The target was the archaeal large ribosomal subunit protein eL30, a small RNA-binding component of the ribosome. Its binding site combined strand edges, the ends of helices and neighboring loops, with exposed hydrophobic side chains among polar and charged ones. All structures here were modeled, and every effect on binding is a prediction drawn from them rather than a measurement.

Target sequence: MDVNRALRTVVLTGKAHIGIEQAKKAAKSGKAKMFVVAKNIKKEELETLKKLTKVPIYNYEGNNIQLGAACGKPFAISTLTIIEPGESNIMSLVS

Starting binder, an 88-residue miniprotein: SLDYYFEIALEIMQAYLPELSSEGIAELMRLFRKAAITRDEEDLEEFRRVLRKRSDKRVVRSEFEVEDIDDVVERLDDQIVAIRDYLS

Predicted starting complex, target first:
């Protein structure tokens, strides 16, 4: 699977939230279907997210700049929350 | 490039702190650069403190997907992490 292509497809055809603060909100509301975290996510942030939810977390192979670029954004992304996968097969990463 | 990462940080500040004077933005950029370059936790905490002190609670701008000051702090913290990684 081309993970970068799947991430771009989620952003274009699905529904996702950017950032740990949005991830915490989605974890608490039960809306999240999965999370994607950058290789250099702060340890404290990852542990906080794991404590809030049982929703699967995929560890992206790249850093937060690379994850941002995969999502088509000019800024760093440490955490992406997937609400609706759209036309992507991103959910197969955690099935 | 490194300049690009600093330009992105400036754009984030200008979007969420539009009521700051140019001197206020320059102060935040100076603290941001220092935190990113020195890798010193005290410098990062000083940046965060001044950022929160000078913020107003802006509504989300879609291009950066920010709802409140906590999102702004996170976005800029993440940019510092990216710059530190780039320099390492």
């Amino acid at each position: 699977m081309d993970v970068n292509r799947a991430l771009r497809t989620v952003v274009l055809t699905g529904k996702a939230h950017i950032g740990i603060e949005q991830a915490k909100k989605a974890a608490k509301s039960g809306k999240a279907k999965m999370f994607v975290v950058a290789k250099n996510i702060k340890k404290e942030e990852l542990e906080t997210l794991k404590k809030l939810t049982k929703v699967p977390i995929y560890n992206y192979e790249g850093n937060n700049i690379q994850l941002g670029a995969a999502c088509g954004k000019p800024f760093a992304i440490s955490t992406l929350t997937i609400i609706e996968p759209g036309e992507s097969n991103i959910m197969s990463l955690v099935s | 490039s490194l300049d690009y990462y600093f330009e992105i940080a400036l754009e984030i500040m200008q979007a969420y702190l539009p009521e700051l004077s140019s001197e206020g933005i320059a102060e935040l950029m100076r603290l941001f650069r220092k935190a990113a370059i020195t890798r010193d936790e005290e410098d990062l905490e000083e940046f965060r403190r001044v950022l929160r002190k000078r913020s107003d609670k802006r509504v989300v701008r879609s291009e950066f997907e920010v709802e409140d000051i906590d999102d702004v702090v996170e976005r800029l913290d993440d940019q510092i992490v990216a710059i530190r990684d780039y320099l390492s």

The binder approached mainly through helix 4, whose Asp71, Glu74 and Asp78 made hydrogen bonds to the target. From helix 1, Tyr5 and Ile8 rested against the target's Ile65 and Phe75, respectively, while the loop carrying Phe64, Glu65 and Glu67 reached the target's Phe75, Ile18 and Lys25. Each variant was compared with the working design, the best obtained up to that point.

Gln79Thr, in helix 4, was predicted to be tolerated. The glutamine had only grazed the target's Phe75 and Ala76, and the shorter threonine still grazed Ala76, so there was apparently little to lose. The working design kept Gln79.

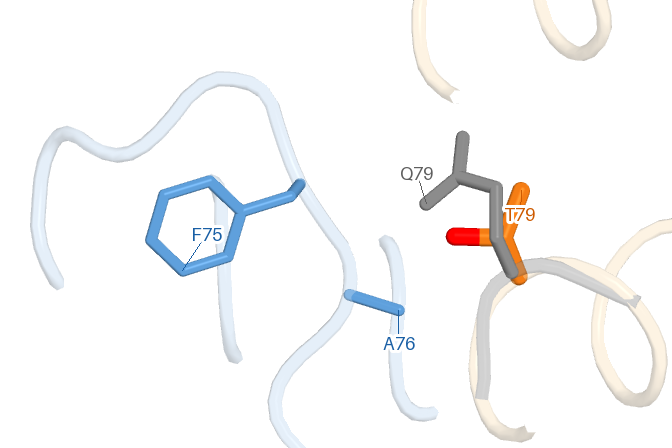
Gln79Thr beside the target's Phe75 and Ala76, with the old side chain in gray, the new one in orange and target residues in blue. These views use one predicted model apiece and draw its polar contacts as dashes; the description keeps to bonds found in a majority of the models.

Glu65Asp/Ala82Asp came out far behind in the prediction. The binder's Glu65 had leaned on the target's Ile18, and Ala82 on its Ile65, but the variant could not be placed reliably. A carboxylate facing isoleucine would be costly to bury, although the shortened loop side chain may also have mattered.

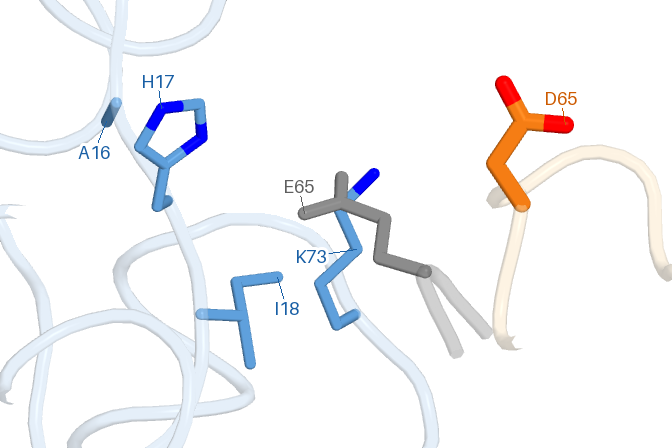
Glu65Asp, overlaid on the earlier pose, near the target's His17, Ile18 and Lys73.

Arg48Ile/Ala82Leu was predicted to be severely damaging, leaving no dependable binding mode. Replacing Arg48 in helix 3 removed a positive charge near the target's Lys42, which should in principle help. Leucine may have been too bulky where alanine had met the target's Ile65, but the replacements were not separated.

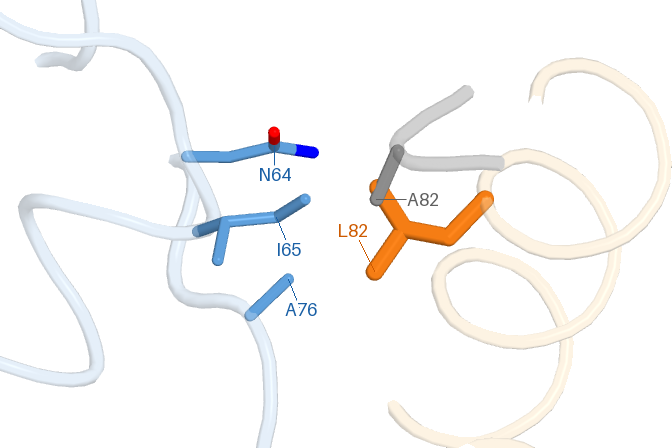
Ala82Leu with the target's Asn64, Ile65 and Ala76.

With Ile8Arg/Asp77Tyr, the binder fell far behind in the prediction and its position became uncertain. One replacement put a charge where isoleucine had covered the target's Phe75; the other removed a salt bridge to its Lys42. Either could have been responsible.

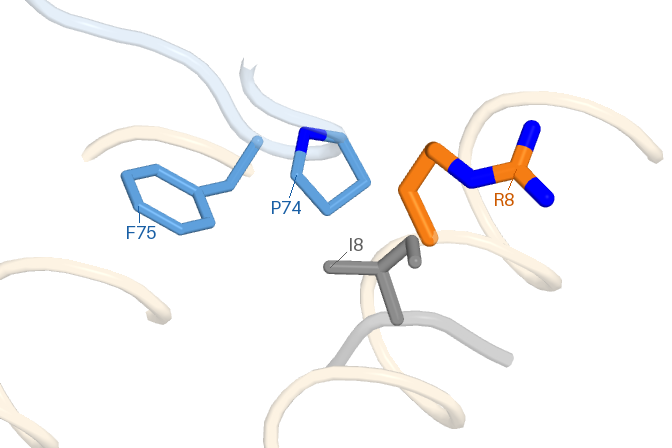
Ile8Arg with the target's Pro74 and Phe75.

Glu67Lys/Arg75Lys was predicted to be damaging, and no convincing complex emerged. The first replacement turned the salt-bridge partner of the target's Lys25 into a like charge. The second kept its charge but lost the flat guanidinium group of an arginine that had lain against the target's Phe75.

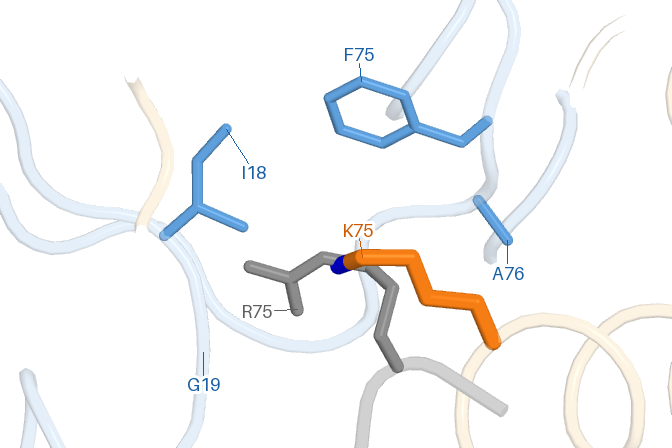
Arg75Lys near the target's Ile18, Phe75 and Ala76.

Glu74Ser/Ala82Gly came out far ahead in the prediction and became the working design. Glu74 had hydrogen-bonded to the backbone of the target's Ile20 and Glu21, but had also held its charge close to Glu21. Serine gave up both the bonds and the repulsion, and glycine only brushed the target's Asn64 and Ile65. Elsewhere, the binder's Phe64 gained contact with Ile18 and Lys73 of the target, while its Arg75 left Phe75 and its Asp85 lost a bond to Asn40. Charge relief or smaller side chains may have let helix 4 settle better, though neither replacement could be credited alone.

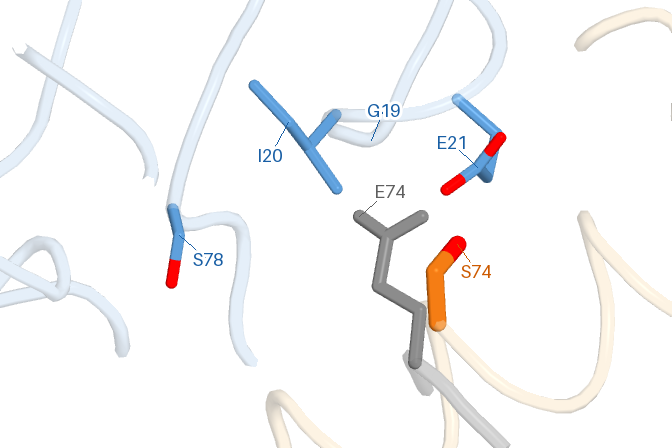
Glu74Ser with the target's Gly19, Ile20, Glu21 and Ser78.

For Asp78Tyr, the predicted damage was large. The aspartate had hydrogen-bonded to both the side chain and backbone of the target's Ser78, and through its own backbone to Asn64. With tyrosine there was no reliable pose, suggesting that this compact polar fit outweighed any repulsion from the target's nearby Glu45.

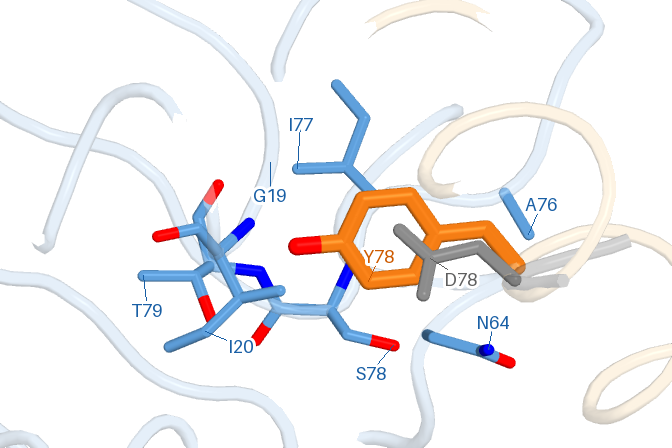
Asp78Tyr, overlaid on the earlier pose, among the target's Asn64, Ala76, Ile77 and Ser78.

Tyr5Leu was predicted to be highly advantageous and was carried forward. Like tyrosine, leucine lay against the target's Ile65, and a wholly nonpolar side chain may have suited that surface better. Contacts shifted elsewhere too: the binder's Arg75 moved from the target's Ile18 back to Phe75, and its Val81 met Lys42.

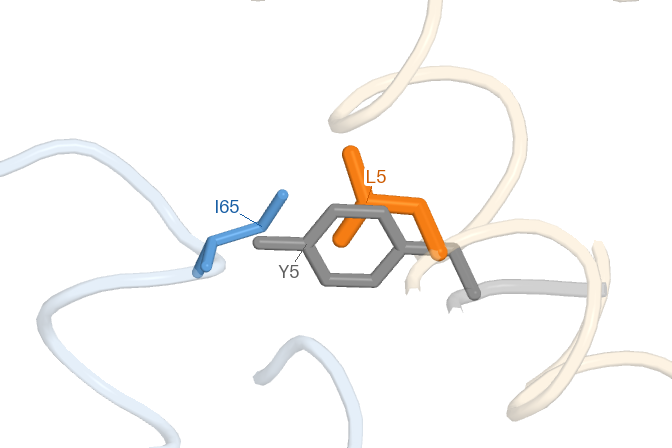
Tyr5Leu beside the target's Ile65.

Glu67Asp/Asp78Leu finished far behind in the prediction, without a well-defined complex. Leucine could not supply the side-chain hydrogen bonds to the target's Ser78, and the shorter acid at position 67 may have struggled to reach its Lys25.

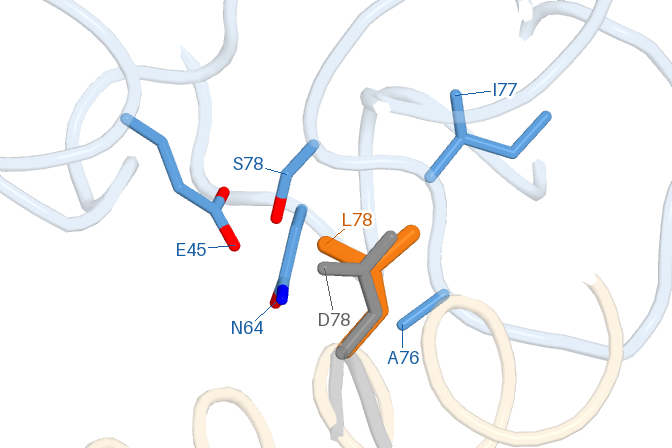
Asp78Leu, overlaid on the earlier pose, near the target's Glu45, Asn64 and Ser78.

The prediction for Ile8Leu/Asp71Ser was strongly damaging. Isoleucine had touched both Pro74 and Phe75 of the target, whereas leucine retained only Pro74, and serine lost the aspartate's hydrogen bond to the target's Gln22. The binder's Glu67 also lost its salt bridge to Lys25, and its Asp78 the bond to the Ser78 backbone. Modest changes in shape thus seemed to loosen much of the interface.

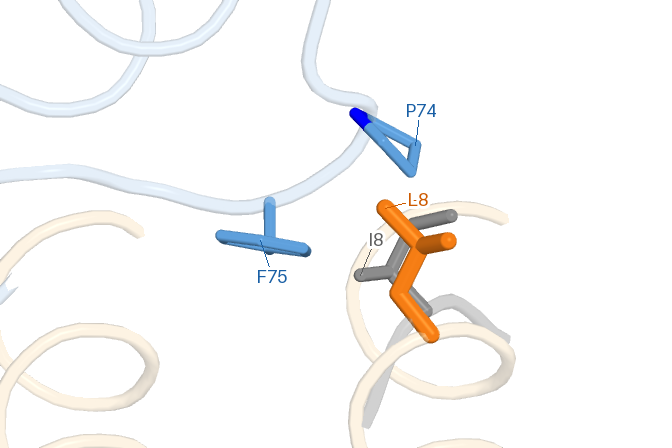
Ile8Leu with the target's Pro74 and Phe75.

Asp71Glu came out behind in the prediction. The glutamate kept the hydrogen bond to the target's Gln22 and added a salt bridge to Lys25, so the contacts did not explain the result. The longer side chain may have been costlier to hold in place, or have brought its charge too near the target's Glu21, which it now touched.

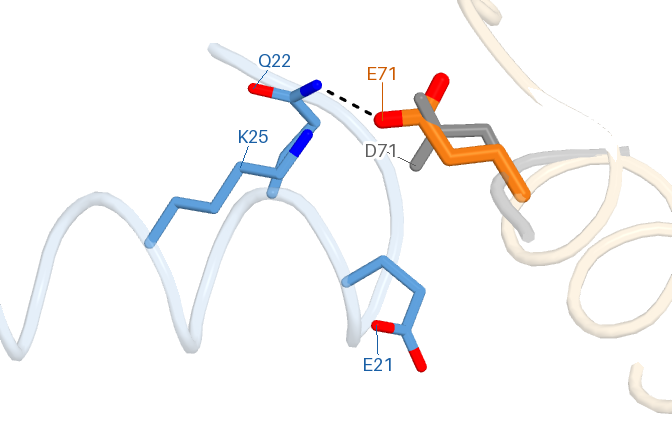
Asp71Glu with the target's Glu21, Gln22 and Lys25.

Leu5Phe was predicted to be tolerated, with no real gain, and leucine stayed. Phenylalanine also rested on the target's Ile65. Since this ring did about as well as leucine, the earlier disadvantage of tyrosine plausibly lay in its hydroxyl group.

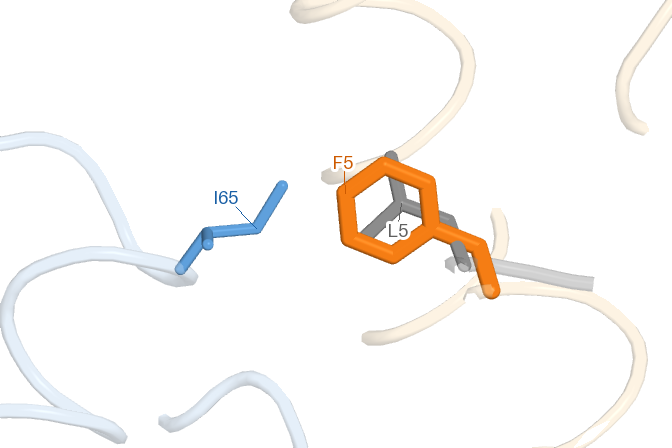
Leu5Phe beside the target's Ile65.

Phe64Arg/Asp78Thr was predicted to be very damaging, and the binder found no trustworthy placement. Arginine replaced a ring that had lain against the target's His17, while threonine, though polar, lacked the carboxylate that had engaged the target's Ser78. The result was consistent with the other replacements of Asp78, without isolating the cause.

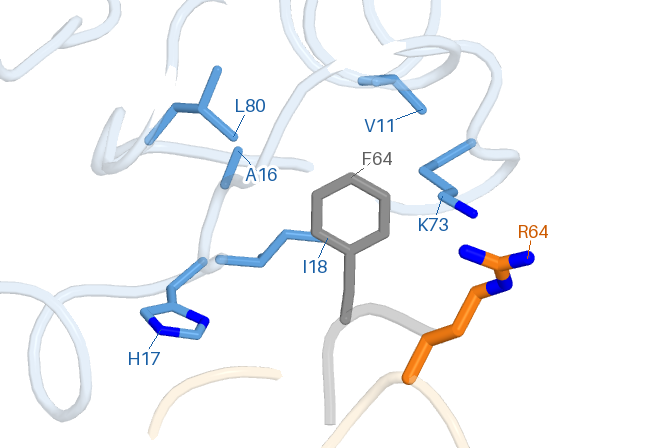
Phe64Arg, overlaid on the earlier pose, near the target's His17, Ile18 and Lys73.

Tyr4Asp/Glu65Ser came out level in the prediction and was not kept. The binder's Tyr4 had only skimmed the target's Pro74, and aspartate made no lasting contact. Ser65 sat closer to the target's His17 and Ile18 than glutamate had and bonded to the Ile18 backbone, with no net benefit for the pair.

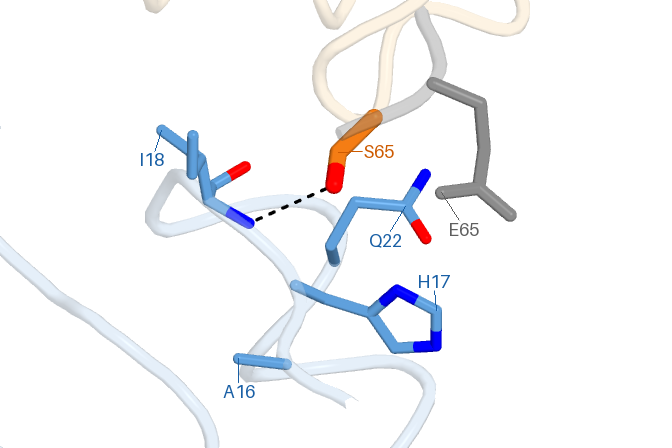
Glu65Ser with the target's His17, Ile18 and Gln22.

Gln14Arg/Val81Leu was predicted to be advantageous and became the working design. Neither residue at binder position 14 made sustained contact with the target. At position 81, valine had touched the target's Lys42, whereas the longer leucine reached Asn40; the binder's Asp68 meanwhile lost a salt bridge to Lys25. A better fit at position 81 was the more direct explanation, but an indirect contribution from Arg14 remained possible.

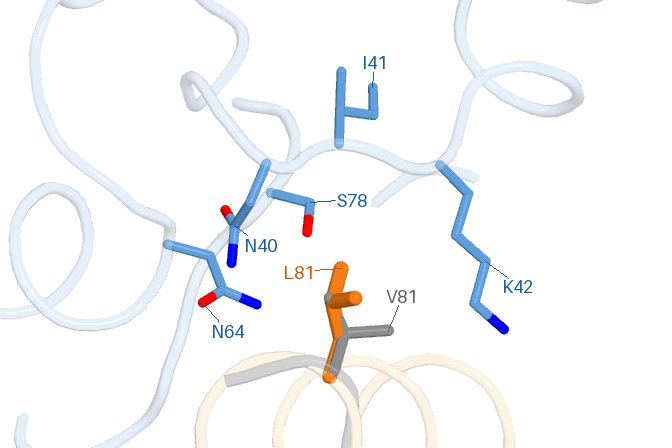
Val81Leu near the target's Asn40, Ile41 and Lys42.

Phe64Tyr was tolerated in the prediction, without improving on phenylalanine, which was retained. Both rings lay against the target's Lys15 and His17, and both residues made a main-chain hydrogen bond with its Ile18. The added hydroxyl apparently mattered little here.

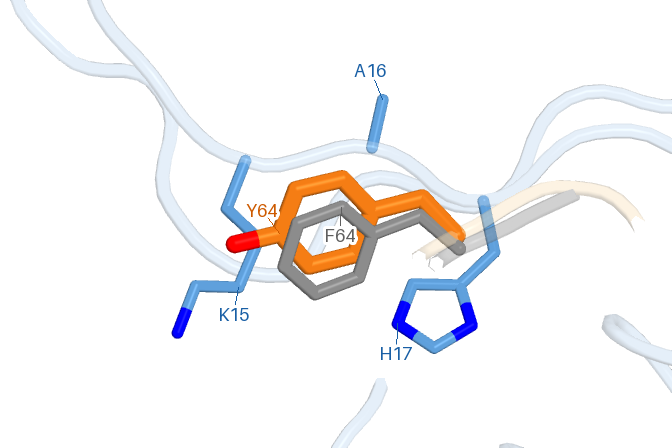
Phe64Tyr with the target's Lys15, Ala16 and His17.

Arg48Leu/Phe64Met fell far behind in the prediction and yielded no credible pose. Flexible methionine may have been a poor substitute for the ring against the target's Lys15 and His17. However, both variants lacking the binder's Arg48 had fared badly, so that residue may have had value despite its proximity to the target's Lys42.

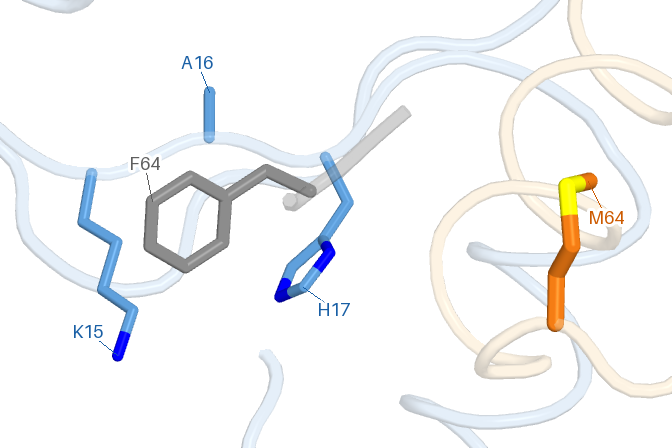
Phe64Met, overlaid on the earlier pose, beside the target's Lys15, Ala16 and His17.

The best design overall therefore carried Tyr5Leu/Gln14Arg/Glu74Ser/Val81Leu/Ala82Gly. It came out far ahead of the starting binder in the prediction, with a confidently modeled interface.

Final sequence: SLDYLFEIALEIMRAYLPELSSEGIAELMRLFRKAAITRDEEDLEEFRRVLRKRSDKRVVRSEFEVEDIDDVVSRLDDQILGIRDYLS

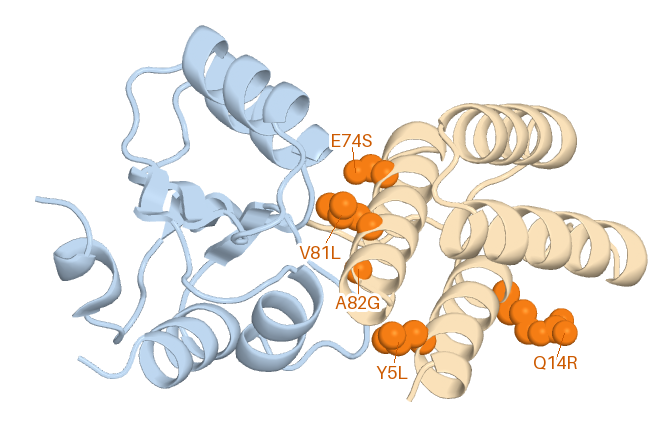
The final complex, with the target in pale blue, the binder in pale orange and side chains that differ from the start as orange spheres.

Against this target, the predictions favored a binder with a polar center on helix 4 and nonpolar contacts around it. The clearest polar preferences were Asp78, bonded to the target's Ser78, and Asp71, bonded to its Gln22. The target's Ile65 was best met by leucine or phenylalanine at binder position 5. Support from paired replacements was less direct, but pointed to Ile8 against the target's Pro74 and Phe75, Arg75 against Phe75, Glu67 opposite Lys25, Leu81 near Asn40, and small, uncharged residues at binder positions 74 and 82. An aromatic ring at position 64 suited the target's Lys15 and His17. The predictions argued against replacing Asp78 or lengthening Asp71 and, more tentatively, against bulk or charge at position 82, an acid beside the target's Glu21, and removing the binder's Arg48 merely to relieve an apparent repulsion.